The starting design is a 67-residue minibinder that lays its second strand along an exposed strand of its target, a cytoplasmic protein from Photorhabdus, and rests a helix on either side of that pairing. Every structure and effect described here is a prediction, and none draws on a binding measurement.

Target sequence: MKNGLRDWQLLEEQPATLGDNLLQGTALLSRYRPKKGQQVYQYQAVFLLDEKKTLIFTLSSQQAFTDAQRQWLDDCLKSFHF

Starting binder sequence: SDFERIVEYMERRGRGRYPVYILFPDGTILSIYMVLEDVSPEELEEILREQPEEAARFFEEFPEFFQ

This is the structural model for those sequences.
Amino acid sequence: MKNGLRDWQLLEEQPATLGDNLLQGTALLSRYRPKKGQQVYQYQAVFLLDEKKTLIFTLSSQQAFTDAQRQWLDDCLKSFHF
Amino acid sequence: SDFERIVEYMERRGRGRYPVYILFPDGTILSIYMVLEDVSPEELEEILREQPEEAARFFEEFPEFFQ
Repeated sequence: MKNGLRDWQLLEEQPATLGDNLLQGTALLSRYRPKKGQQVYQYQAVFLLDEKKTLIFTLSSQQAFTDAQRQWLDDCLKSFHF
Repeated sequence: SDFERIVEYMERRGRGRYPVYILFPDGTILSIYMVLEDVSPEELEEILREQPEEAARFFEEFPEFFQ
């Protein structure tokens, strides 16, 4: 439990929006280094929609995300309709 | 959009936890994870912490798909 993520680091935390500003959530940018020479970057957008509905969109990459990659997800999330 | 249809399908199943994974040519993975049950802060943290380990295993096991 506690030892699995000692090389995990939160890099950024910012607001996220699902749909046309309808639902607010949190986006987390992180880096995980499970062993020498390996790293995983993740951009996780978390939305607590209702009492019993949580939605998580996560991009994962072996390299740091470009601005274009992050903007692509942000744009997809903003265009989302229920 | 395809994402909206995926989420709608997942909601119709009624309860549980439903990961979907999409692999892109640039070597990124998009996961869509829906939880249709109560989630405590501790459970949410566990879900979020499992994702980097899962991605690391996938990248290691299938290097031919990533550059």

Binder I29, S31, Y33, V35 and E37 form a ladder of backbone hydrogen bonds with target S60, T58, I56, T54 and K52. The binder's first helix sets F3 and V7 against a hydrophobic patch made of target L55, W72, C76 and F80. From its second helix, L44 and L48 cover target V46, Q51 hydrogen-bonds to target Q42, Q44 and T58, and P52 nestles against target W8 and Y32. All substitutions are in the binder, and each mutant is compared with the current lead, initially this design.

R49→V + A56→K is computed to be strongly unfavorable. Valine keeps the arginine's contact with target L5, but the lysine finds no steady partner and loses the alanine's backbone hydrogen bond to target Q38. Nearby, binder Q51 gives up its bond to target Q42 and binder P52 leaves target W8, suggesting that the second helix sits less snugly.

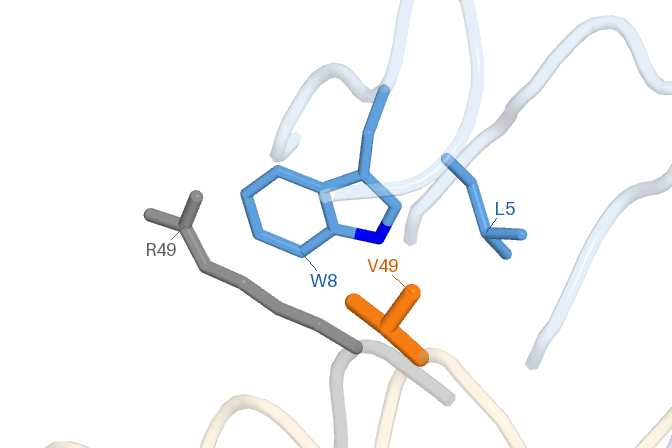
R49→V beside target L5 and W8, with the old side chain gray, the new one orange and target residues blue. Only one of the repeated predictions is pictured each time, with dashes for its possible hydrogen bonds; the discussion ignores those that don't recur across predictions.

I47→F + A56→H is heavily disfavored by the calculation. In the lead, binder I47 only grazes target I56, while A56 bonds to target Q38. The mutant cannot be placed reliably, so crowding by the two new rings is plausible but remains a guess.

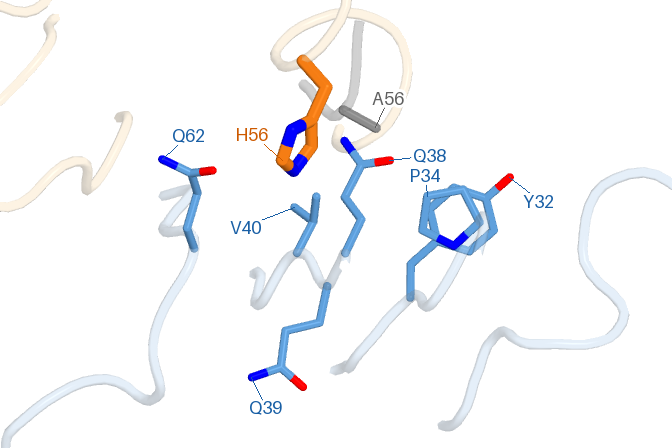
A56→H laid onto the earlier design's pose, near target Y32, P34, Q38 and V40.

F3→L + L44→A + P52→I + E60→R is expected to reduce affinity greatly. Leucine at position 3 stays on the hydrophobic patch, trading target W72 for F57. Elsewhere, the short alanine no longer reaches target V46, isoleucine merely brushes the proline's aromatic seat, and reversing the charge at position 60 removes a salt bridge to target K35. Binder L48 loses its packing too, so the damage probably centers on the second helix.

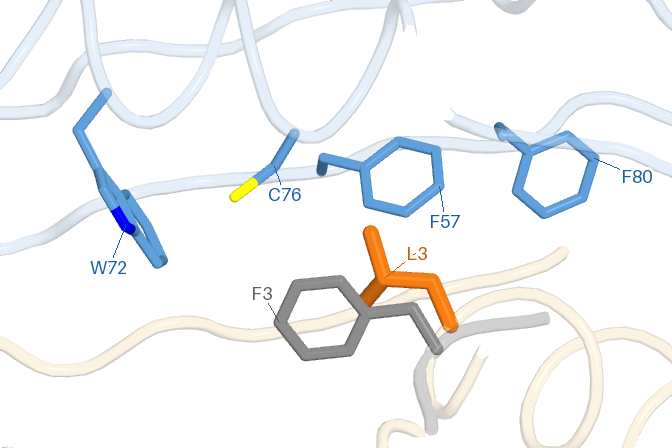
F3→L among target F57, W72, C76 and F80.

I29→S + L48→V + Q51→T + A56→L is computed to be very unfavorable, and no dependable binding mode emerges. Binder L48 had covered target V46 and I56, and Q51 had reached target Q44 and T58. Valine and threonine are shorter and less suited to a helix, which may matter, though their effects cannot be separated from the other two substitutions.

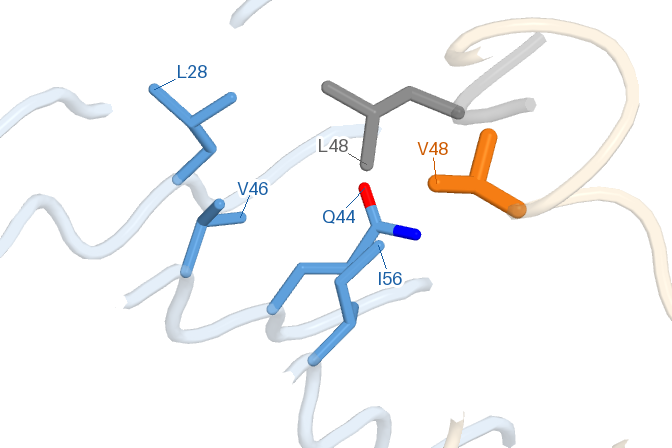
L48→V with target L28, Q44, V46 and I56.

The calculation strongly disfavors I29→L + L30→I + S31→Q + Y33→G. These residues form the pairing strand, where L30 also leans on target L59 and Y33 on target I56. There is no trustworthy pose to inspect, but glycine removes the ring and makes the backbone more flexible, which could undermine the ladder.

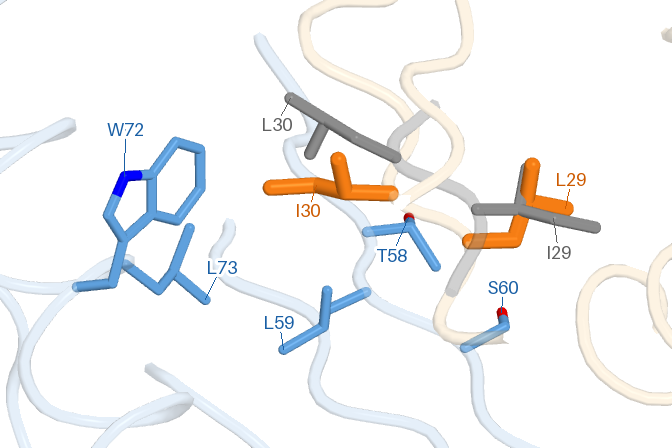
L30→I and I29→L near target T58, L59, S60 and W72.

E37→Q + Q51→Y is expected to reduce affinity sharply, and the binder's placement becomes uncertain. Binder E37 held target K52 through its backbone, as glutamine could in principle do. Suspicion therefore falls more on the tyrosine, whose bulky ring is a poor stand-in for the amide that bonded to target Q44 and T58.

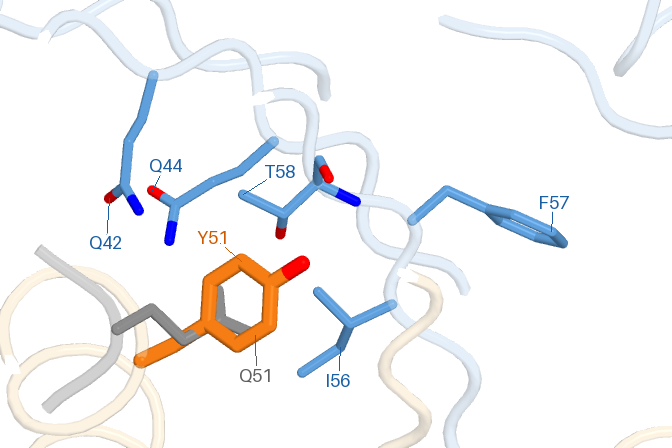
Q51→Y laid onto the earlier design's pose, beside target Q42, Q44 and T58.

I29→Q + S31→Q is strongly disfavored by the calculation. The original residues pair with target S60 and T58 through main-chain atoms, so those bonds alone do not explain why the mutant has no convincing docked position. Losing a beta-branched isoleucine, a good strand former, may contribute.

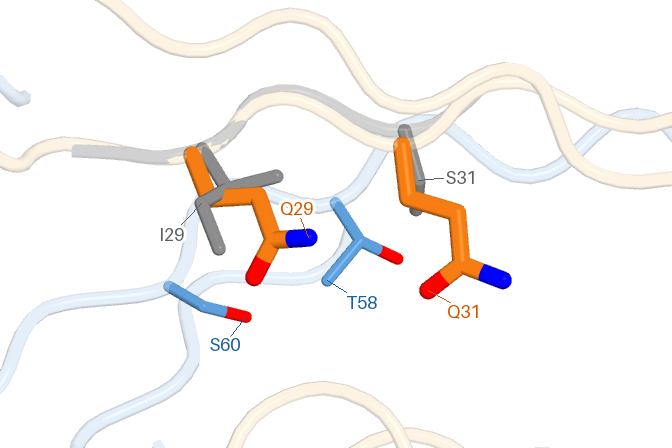
I29→Q and S31→Q opposite target T58 and S60.

F3→I + M34→L is computed to be favorable and becomes the current lead. Isoleucine keeps the phenylalanine's contacts with target C76 and F80 while letting go of W72, and leucine lies on target L55 as methionine did. The contacts offer no clear reason for the gain. Compact aliphatic side chains may simply fit this face better, but neither substitution can be credited alone.

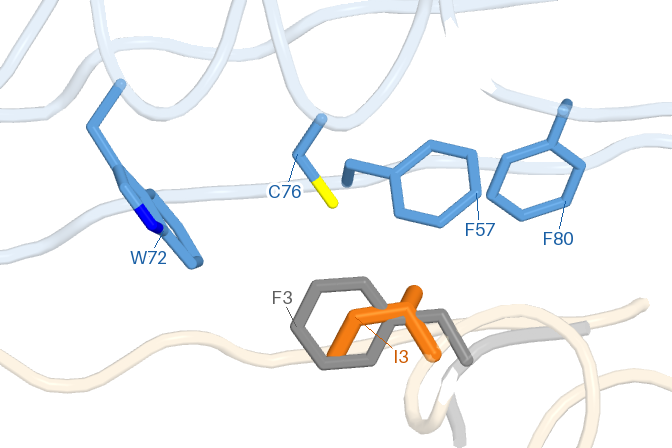
F3→I with target F57, W72, C76 and F80.

L36→F + E37→D + E53→Q + A56→G is computed to be highly unfavorable. The two loop positions retain their contacts with target K53 and K52. In the second helix, however, position 53 slackens against target Y32, and glycine loses the backbone bond to target Q38, perhaps because it steadies a helix less well than alanine. Binder I3 and L30 also slip off target C76 and W72, respectively.

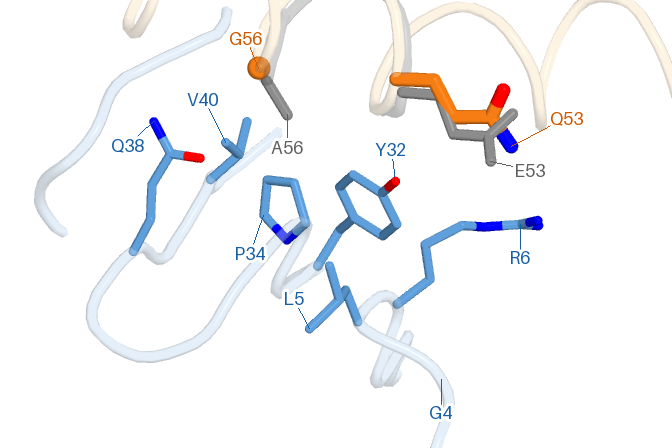
A56→G and E53→Q near target L5, Y32, P34 and Q38.

E8→R + Y18→S + V35→I + L36→Q is expected to enhance affinity, and all four substitutions pass into the current lead. Isoleucine preserves the valine's backbone bond to target T54 and, with its extra carbon, now packs against that residue too, a plausible source of the gain. The arginine just reaches target H81, the glutamine rests more lightly on target K53 than leucine did, and position 18 remains out of contact.

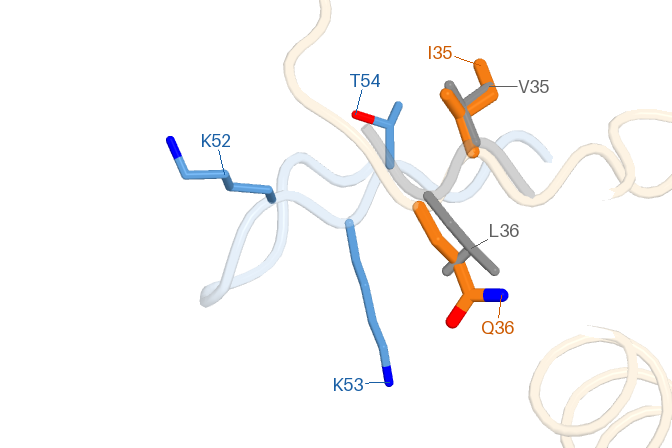
V35→I and L36→Q alongside target K52, K53 and T54.

D38→P + R49→A is computed to be about neutral, so the lead stands. Proline lies against target K52 just as aspartate did. The arginine, which in this lead rests on target M1, gives way to an alanine that only skims target M1 and L5. Unless the two effects cancel, neither original side chain seems essential.

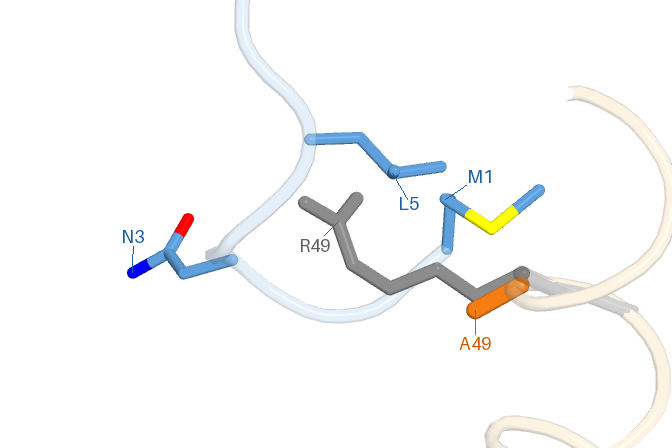
R49→A near target M1, N3 and L5.

R8→G + F24→M + I47→V + E53→D is disfavored by the calculation. Methionine still meets target W72 and valine still grazes target I56, but glycine loses the light touch on target H81, and the shorter aspartate hardly reaches target Y32. Packing also lapses at binder I3, I35 and P52, so the cost may be spread over several small losses.

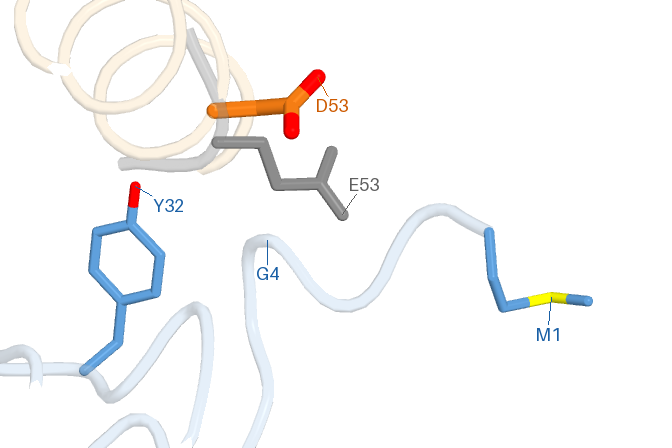
E53→D with target M1, G4 and Y32.

F24→Y + G27→H + L30→P + Q51→Y is expected to reduce affinity severely, and yields no reliable complex. In the lead, binder L30 sits among target F57, L59 and W72, with binder F24 also on that tryptophan. Proline would likely sacrifice this packing and distort the strand, while tyrosine again removes the hydrogen-bonding amide at position 51.

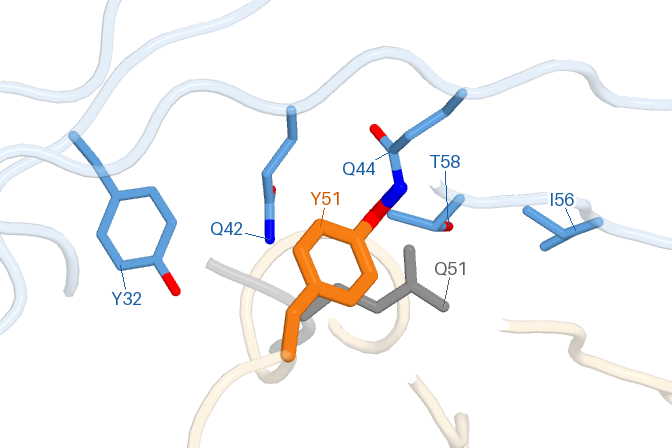
Q51→Y among target Y32, Q42, Q44, I56 and T58.

I29→V + I35→R + F66→I + Q67→E is computed to be strongly unfavorable. Both strand positions keep their backbone bonds, but arginine lacks the isoleucine's packing on target T54, and the unchanged binder Q51 loses its bonds to target Q44 and T58. Closer contact between position 66 and target Q62 apparently cannot compensate.

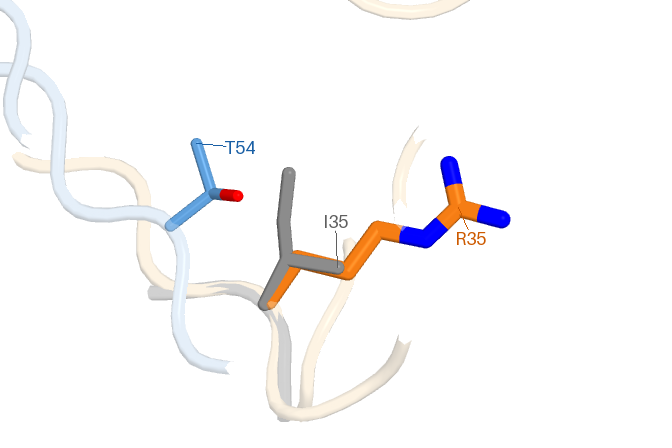
I35→R next to target T54.

The calculation heavily disfavors D38→N + A55→K. Asparagine loosens the contact with target K52. Where alanine only brushed target V40, Q42 and S60, lysine packs against that serine and hydrogen-bonds to it, yet binder Q51 loses its bonds to target Q42, Q44 and T58. The longer side chain probably nudges the helix, gaining a local bond at the expense of a network.

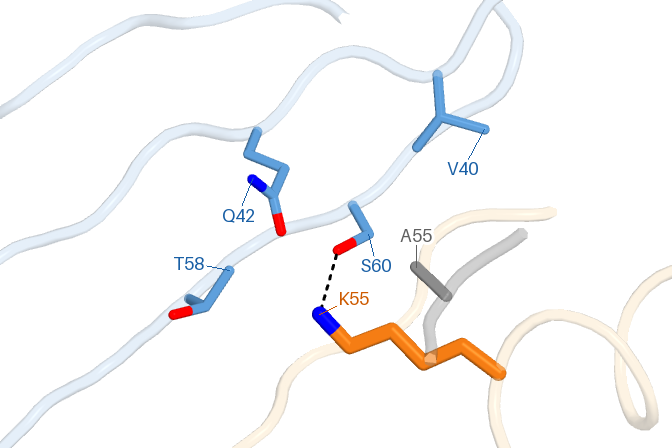
A55→K with target V40, Q42, T58 and S60.

P19→S + Y21→H is expected to enhance affinity and is carried forward. Neither position, both in the binder's first strand, has a steady target contact before or after. Elsewhere, binder L34 gains packing on target K53 and binder L48 a backbone bond to target Q44, while binder I3 leaves target F80 and Q51 packs less on target T58 but keeps its hydrogen bonds. The benefit is presumably indirect, perhaps from a more regular strand once proline is gone.

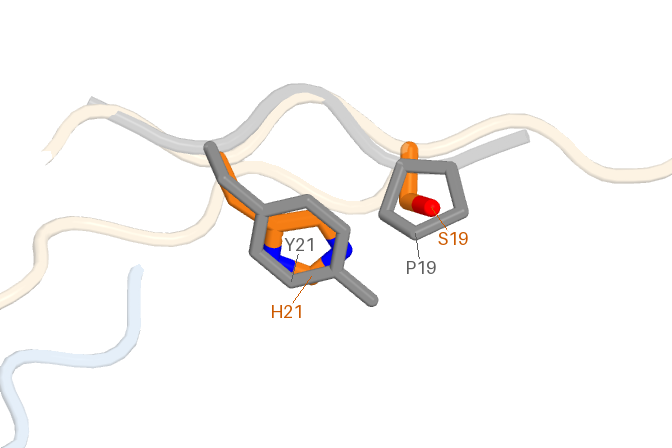
P19→S and Y21→H, with no target residue close enough to be drawn.

That mutant is the best design overall, carrying F3→I + E8→R + Y18→S + P19→S + Y21→H + M34→L + V35→I + L36→Q. The calculation favors it greatly over the start, and its interface is predicted with confidence.

Final binder sequence: SDIERIVRYMERRGRGRSSVHILFPDGTILSIYLIQEDVSPEELEEILREQPEEAARFFEEFPEFFQ

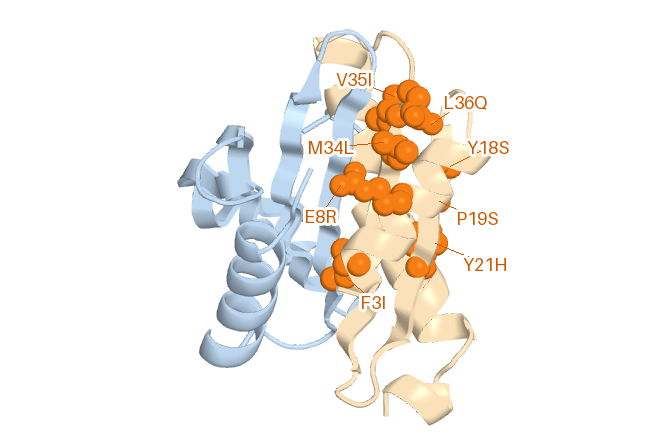
The whole final complex, with the target pale blue, the binder pale orange and side chains that differ from the start as orange spheres.

What the predictions favor against this target is, first, a regular strand that pairs binder positions 29 to 37 with target S60 to K52. It carries hydrophobic side chains at binder L30, I32, Y33, L34 and I35. On the first helix, aliphatic I3 and V7 suit the patch around target F57, W72 and F80, helped by F24 from the binder's first strand. Acidic binder E11 and E60 pair with target K53 and K35.

On the second helix, the predictions favor leucines at 44 and 48 over target V46, proline at 52 against target W8 and Y32, a full-length glutamate at 53, alanines at 55 and 56, and above all glutamine at 51. Every mutant that replaces this glutamine or breaks its hydrogen bonds fares far worse. Since the substitutions always come in groups, the warnings are inferences: avoid glycine or proline in the pairing strand, and avoid shortening the second helix's leucines or enlarging its alanines. Binder positions 38 and 49 look more forgiving, and the first strand is worth varying even where it makes no contact with the target.